# Mutating a nanobody against ribosomal protein L7Ae/L30e/S12e/Gadd45

The target is ribosomal protein L7Ae/L30e/S12e/Gadd45.

Target sequence: MIKEDKIISMLGLAQKAGKIVSGELSVEKAVKSGNAKLLIIATDCSESTKKGYRDMAAYYNVEIYETFSKDQLGHCIGKVYRAALALTDSGFSNTVKKLLSS

Starting nanobody, numbered sequentially along the chain: QVQLQESGGGLVQAGGSLRLSCAASERTSSFFGMGWFRQAPGREREFLAQIVWRDGYAYYAESVKDRTTISRDNAKNTVYLEMNNLNADDTGIYFCAARLPGEPRPVGEYDYWGQGTQVTVSS

Modelled complex:
């Protein structure tokens, strides 16, 4: 299984476990409350959207990766397009981070 | 323990620029980010800028964003601060700081601090 497939599969598992939030308001709340352990933002978001998420992540000491399309992020969690996902579990987050940085 | 060493402080003319550097004693790739703060006499320490180390994303305090640049050199484990159009209110001790990865927390919560370098703006 290639790295990208492993990441997508792990995101699907995290969603089934109730450890992903998506949607602009939900992601913002999770980051500001300290619940978001990792952010993933889509590569095909506008620069304005990316800046908003990156500023917030930088402010709150939340690691953020720009990877996958909006279509891929939505699909992996059983949704349509998603600009961003927040993982709220340290275990899933650490596993995904290892895959992203390898 | 991580040691941070600021340099580049001193006396600067009003309207001039400051250019500070801060070298870390160990690999900065283990940091979430590095930042700059300053403290004027009798005032609380003020956040100026942060750079996220992995991707170089810069975040600035609103009060200084128009005249301030933070940058990094990965090979030298060094973060830089440039600030233009200085005035007397910019006088103070400038501190370098480093953030480790960890639980989410607000900017201003840094794990390691330098001793600071004095910047004095003559008017």

All structures and effects on binding here are computational predictions, not measurements.

## Design 1: Q50G

With Q50G, predicted binding stays about level. Binder Gln50, in CDR2, hydrogen bonds to the backbone of Ala58 in a target helix. Glycine makes no steady contact, and binder Tyr59 also loses its packing against target Asp55. These losses cost little, which suggests that the glutamine is dispensable. The starting nanobody remains the reference, the best design so far and the basis for the next mutation.

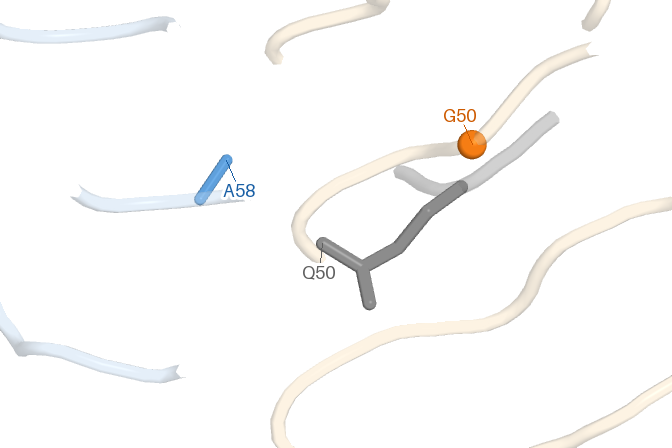
Q50G beside target Ala58, with the old side chain in gray, the new one in orange and the target in blue. In every panel, a dashed line is a polar contact in that particular model; the text counts only contacts that most of the models share.

## Design 2: Y57V

Y57V is predicted to make the nanobody bind worse. In CDR2, binder Tyr57 lies against target Arg54 and Asp55 on the helix and hydrogen bonds to that aspartate. With valine, the complex cannot be modelled reliably. A short, branched side chain probably cannot replace the ring's broad surface, and it has no hydroxyl to offer.

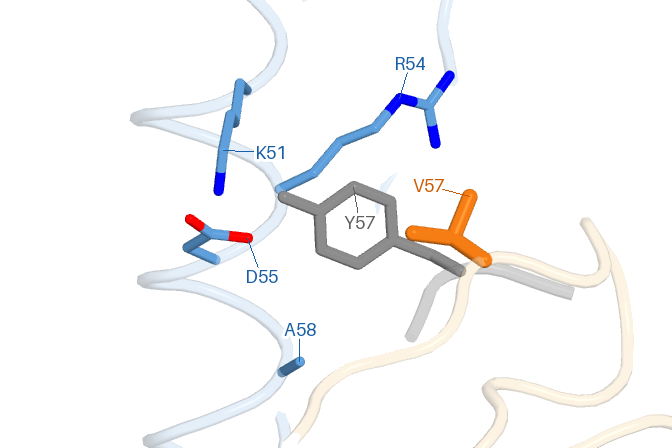
Y57V with target Lys51, Arg54, Asp55 and Ala58.

## Design 3: D55H

D55H is unfavorable for predicted binding. Binder Asp55, in CDR2, forms a salt bridge with target Arg54. Histidine instead rests against target Ile64 and hydrogen bonds to its backbone. These new contacts apparently do not repay the loss of a negative charge opposite the arginine, and the aspartate stays.

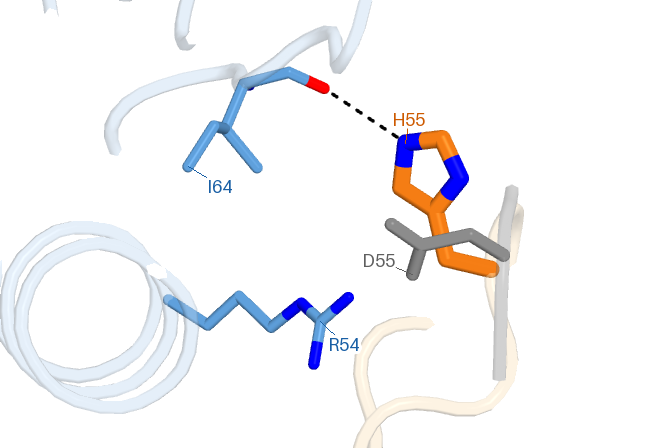
D55H with target Arg54 and Ile64.

## Design 4: R105I

Given R105I, predicted binding drops sharply. Binder Arg105, in CDR3, makes a backbone-to-backbone hydrogen bond with target Tyr60, whereas the isoleucine variant has no dependable placement. Isoleucine has the same backbone groups, so that bond alone does not explain the result. Branching close to the main chain may disturb the loop's shape.

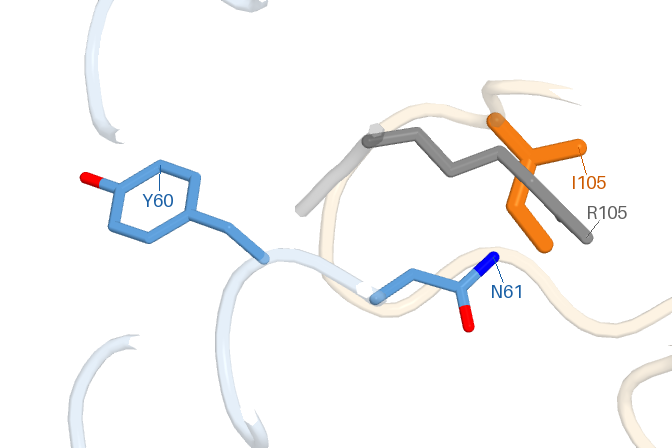
R105I overlaid on the reference pose, with target Tyr60 and Asn61.

## Design 5: P106Y

P106Y makes the nanobody bind far worse in the prediction. Binder Pro106, in CDR3, only grazes target Tyr59 and Tyr60, yet with tyrosine the binding arrangement becomes uncertain. Proline restricts the backbone and may hold its neighbors in position for their hydrogen bonds. Alternatively, there may be no room for a large ring.

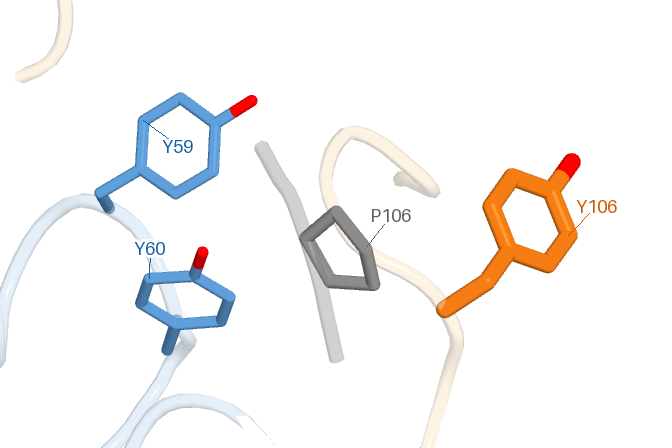
P106Y overlaid on the reference pose, with target Tyr59 and Tyr60.

## Design 6: V107L

V107L is favorable for predicted binding. Binder Val107, in CDR3, sits against target Tyr59, and their backbones share a hydrogen bond. Leucine keeps both interactions and adds no new partner, so the contacts do not account for the gain. Its longer reach may simply fit the tyrosine more closely. This design becomes the reference.

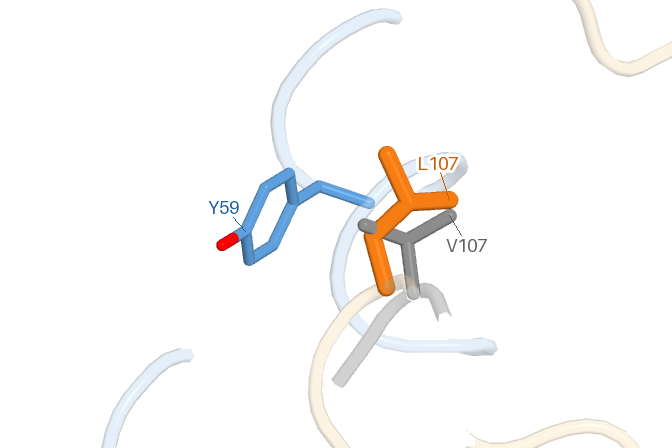
V107L with target Tyr59.

## Design 7: Y57L

With Y57L, computed binding falls far below the new reference. There, binder Tyr57 leans on target Arg54 and hydrogen bonds to target Asp55, while the leucine variant yields no trustworthy complex. Leucine is longer than the valine tried earlier but is still neither flat nor polar, so hydrophobic bulk alone seems insufficient.

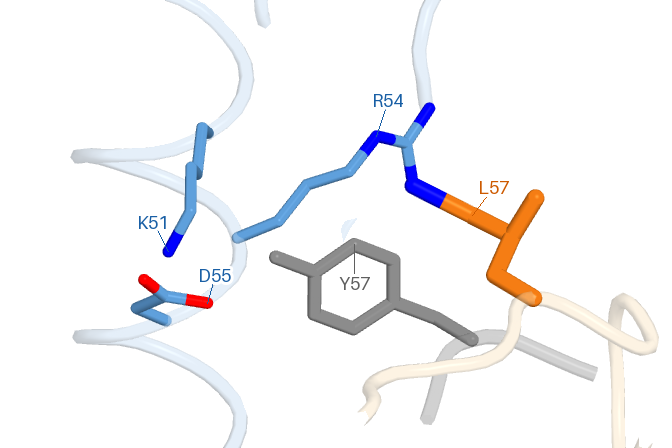
Y57L with target Lys51, Arg54 and Asp55.

## Design 8: R54M

R54M is expected to make the nanobody bind much worse. Binder Arg54 reaches from CDR2 to a target strand, hydrogen bonding to the backbone of Ile64 and lying against Tyr65. Methionine preserves the contact with target Tyr65, but its side chain cannot donate a hydrogen bond. The lost bond, perhaps along with the charge, is the likely cost.

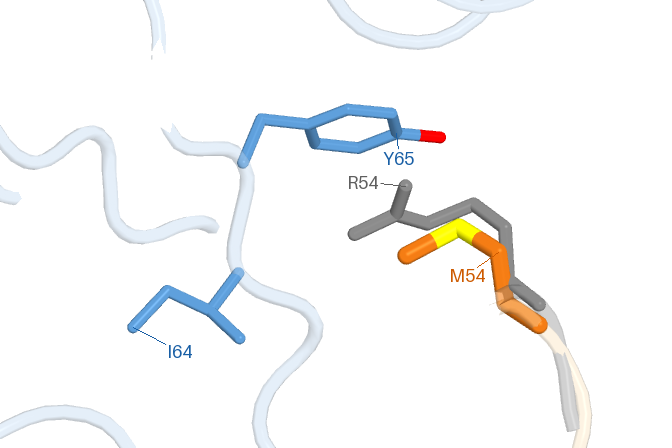
R54M with target Ile64 and Tyr65.

## Design 9: R54G

R54G is strongly unfavorable for predicted binding. Glycine removes the whole side chain through which binder Arg54 meets target Ile64 and Tyr65, and the nanobody can no longer be placed with confidence. This supports a role for the arginine as an anchor, although extra flexibility in CDR2 could also contribute.

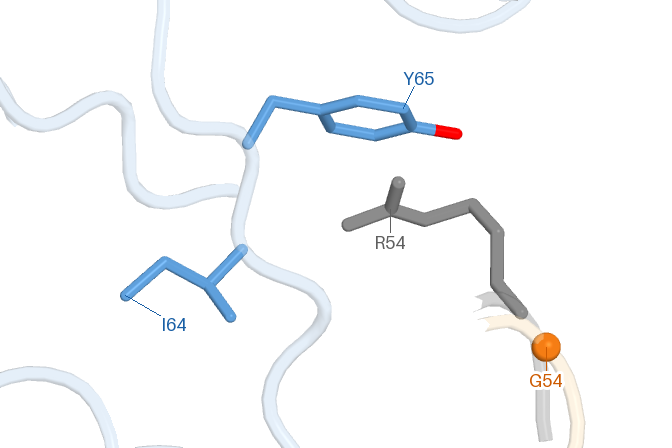
R54G with target Ile64 and Tyr65.

## Design 10: R105K

Given R105K, modelled binding holds roughly level. In the reference, binder Arg105 makes its backbone bond with target Tyr60 and also contacts target Asn61. Lysine only brushes target Tyr59, Tyr60 and Asn61, so the contacts do not explain why it is tolerated. Set beside isoleucine, it suggests that a long, flexible, positive side chain suits this position. The reference keeps arginine.

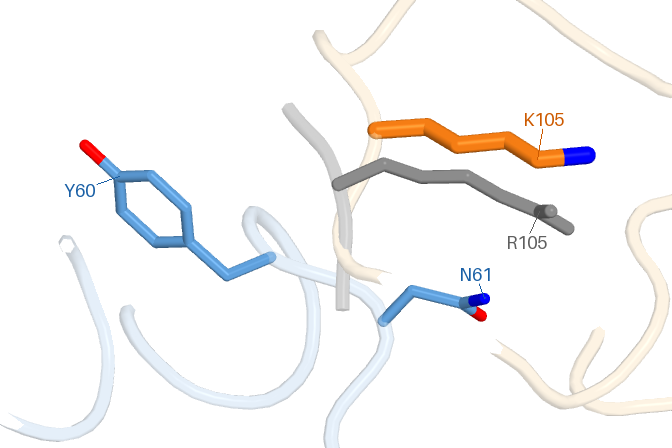
R105K with target Tyr60 and Asn61.

## Design 11: L107W

L107W is predicted to make the nanobody bind far worse. Binder Leu107 nestles against target Tyr59 and bonds to it through the backbone, but tryptophan leaves the complex poorly defined. The benefit of going from valine to leucine apparently has a size limit: a rigid double ring may crowd the tyrosine and force the backbones apart.

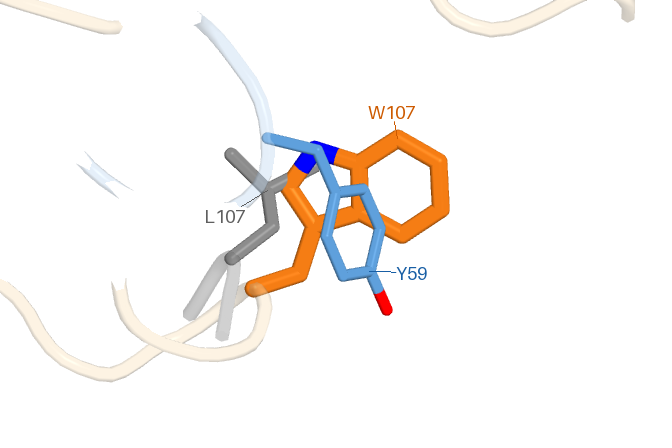
L107W overlaid on the reference pose, with target Tyr59.

## Design 12: Y57R

Y57R is highly unfavorable for computed binding. It removes the tyrosine that touches target Arg54 and hydrogen bonds to target Asp55, and no reliable arrangement emerges. Arginine could in principle pair with that aspartate, but it would also bring positive charge close to the target's arginine. Like valine and leucine, it lacks the aromatic ring and hydroxyl that this site appears to prefer.

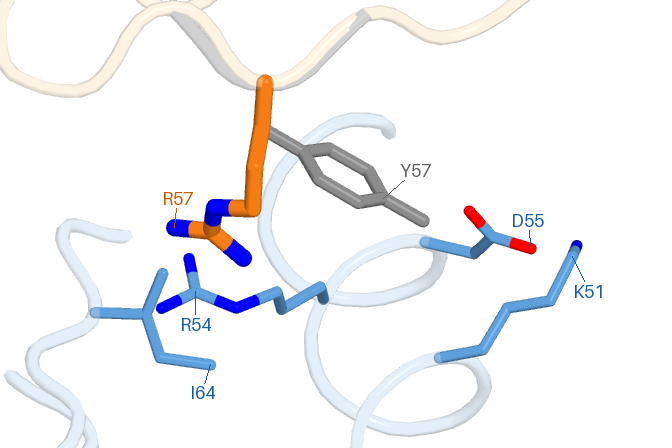
Y57R overlaid on the reference pose, with target Lys51, Arg54, Asp55 and Ile64.

## Design 13: V52M

With V52M, predicted binding rises. Binder Val52, in CDR2, contacts target Ala58. Methionine keeps that contact and extends to target Ile64, spanning from the helix to the strand. Its flexible, nonpolar chain plausibly fills space that valine leaves empty. This design becomes the reference, carrying V52M and V107L.

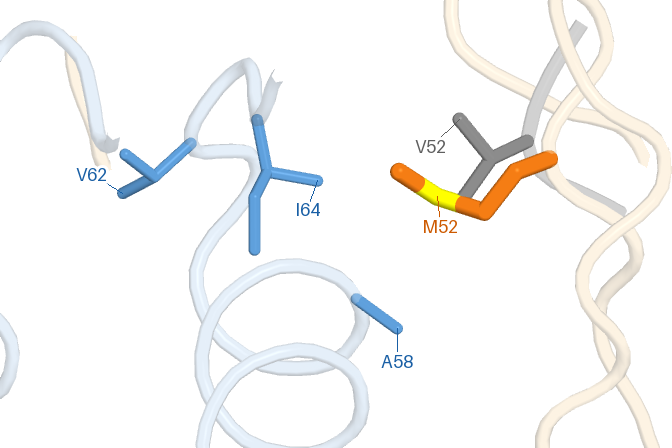
V52M with target Ala58, Val62 and Ile64.

## Design 14: L107I

L107I makes little difference to how the nanobody is predicted to bind. Isoleucine retains leucine's packing and backbone hydrogen bond with target Tyr59. Elsewhere, packing is lost between binder Tyr57 and target Asp55, and between binder Pro104 and target Lys37, without an evident penalty. Either medium-sized aliphatic side chain seems to serve, and the reference keeps leucine.

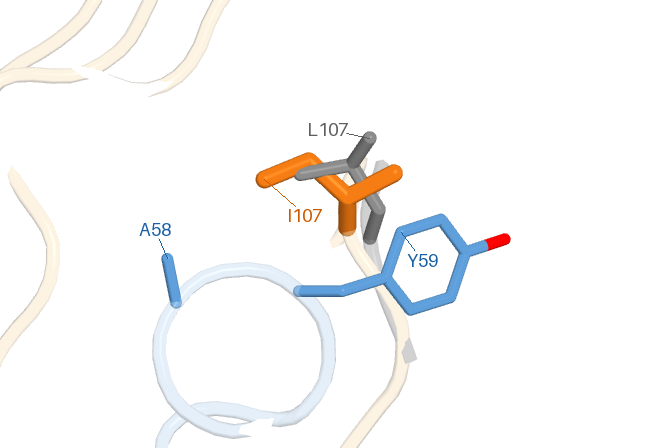
L107I with target Ala58 and Tyr59.

## Design 15: M52Q

M52Q is unfavorable for modelled binding. Where binder Met52 fits against target Ala58 and Ile64, glutamine makes only glancing contact with target Arg54, Ala58, Val62 and Ile64. The two side chains are similar in length, so reach is probably not enough. A polar amide seems a poor match for this largely nonpolar patch.

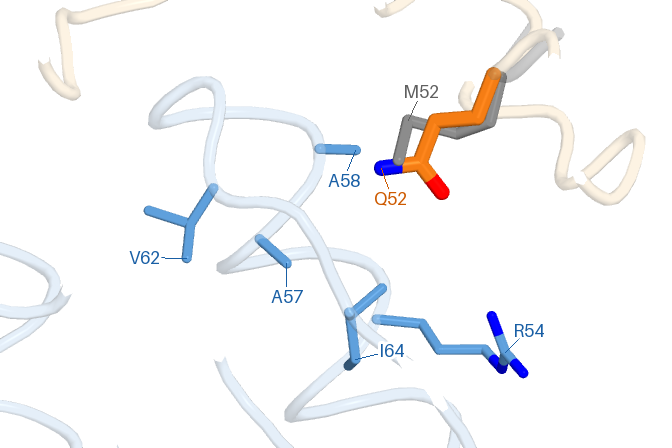
M52Q with target Arg54, Ala57, Ala58, Val62 and Ile64.

## Design 16: R54M alongside Met52

Given R54M, now on the reference that carries Met52, predicted binding drops. Methionine again stays against target Tyr65 while losing the arginine's hydrogen bond to the backbone of target Ile64. The penalty is less severe than in design 8, but the packing added at binder position 52 does not appear to replace that bond.

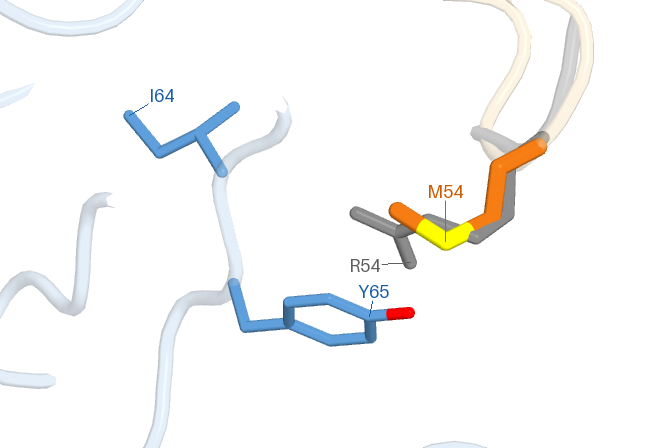
R54M with target Ile64 and Tyr65.

## Design 17: D55S

D55S is expected to make the nanobody bind much worse. Serine is short and neutral, so it cannot reproduce the salt bridge from binder Asp55 to target Arg54, and the variant's position on the target is unresolved. With both histidine and serine falling short, the negative charge is the likeliest requirement.

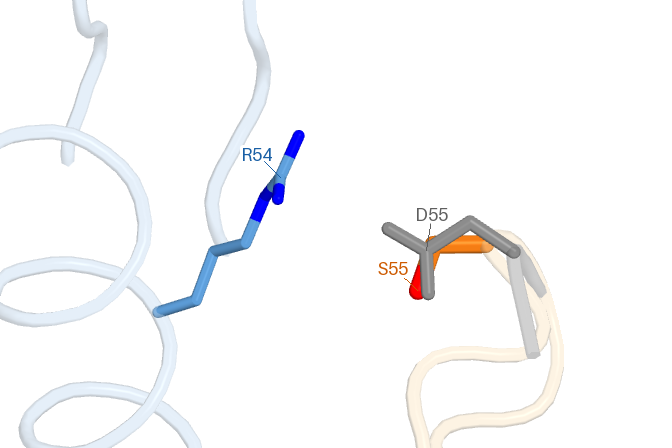
D55S with target Arg54.

## Design 18: M52S

M52S is strongly unfavorable for predicted binding. Binder Met52 bridges target Ala58 and Ile64, whereas the serine variant gives no convincing complex. Serine has neither the length of methionine nor the nonpolar character that methionine shares with valine. Together with the glutamine result, this suggests that both properties matter.

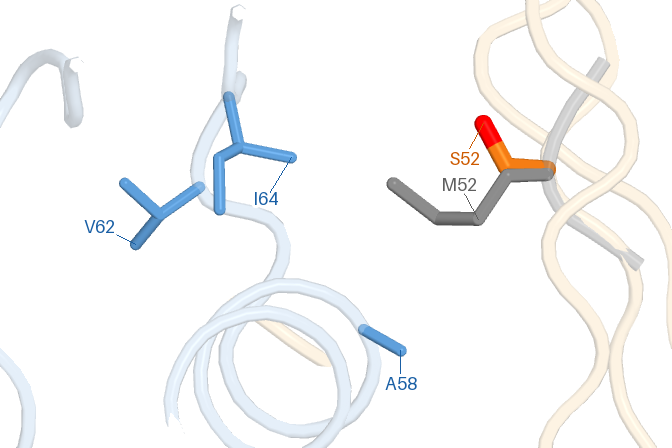
M52S overlaid on the reference pose, with target Ala58, Val62 and Ile64.

## Design 19: P101L

With P101L, computed binding rises. Binder Pro101, in CDR3, only skims Asn61 and Glu63 in a target loop. Leucine settles against target Glu63, probably along the nonpolar stem of the glutamate. Releasing proline's backbone constraint may help as well. This design becomes the reference.

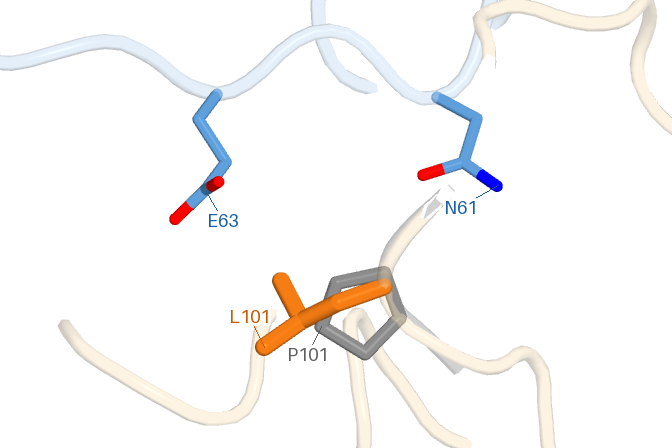
P101L with target Asn61 and Glu63.

## Final design: V52M, P101L and V107L

Design 19 is the best overall. Its interface is modelled with confidence, and it is predicted to bind far better than the starting nanobody. In this complex binder Met52 still contacts target Ala58, but its packing against target Ile64 is no longer evident, so that explanation for its benefit remains tentative.

Final sequence: QVQLQESGGGLVQAGGSLRLSCAASERTSSFFGMGWFRQAPGREREFLAQIMWRDGYAYYAESVKDRTTISRDNAKNTVYLEMNNLNADDTGIYFCAARLLGEPRPLGEYDYWGQGTQVTVSS

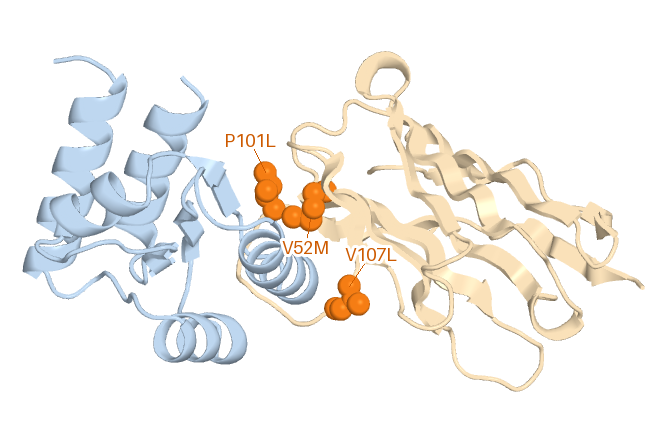
The whole final complex, with the target in pale blue, the binder in pale orange and the side chains that differ from the start as orange spheres.

## What this target wants from a binder

The predictions favor keeping the polar anchors of CDR2. Binder Arg54 donates a hydrogen bond to the backbone of target Ile64, binder Asp55 pairs with target Arg54, and binder Tyr57 lies along the helix while hydrogen bonding to target Asp55. Every replacement tried at these positions lowers predicted binding.

Around the anchors, the predictions favor nonpolar side chains of moderate size: methionine at binder position 52 against target Ala58, leucine at 101 against target Glu63, and leucine or isoleucine at 107 against target Tyr59. Binder position 105 accepts arginine or lysine, and position 50 tolerates glycine. Binder Phe32, Tyr59, Arg99, Leu100, Glu103 and Pro104 also line the interface, with Glu103 forming a salt bridge to target Lys37, but their importance is untested.

On the binder, the predictions argue against polar residues at 52, isoleucine at 105, tyrosine at 106 and tryptophan at 107. They also favor judging each lightly contacting residue separately: binder Pro101 gives way to leucine with a predicted gain, while replacing Pro106 with tyrosine brings a large predicted loss.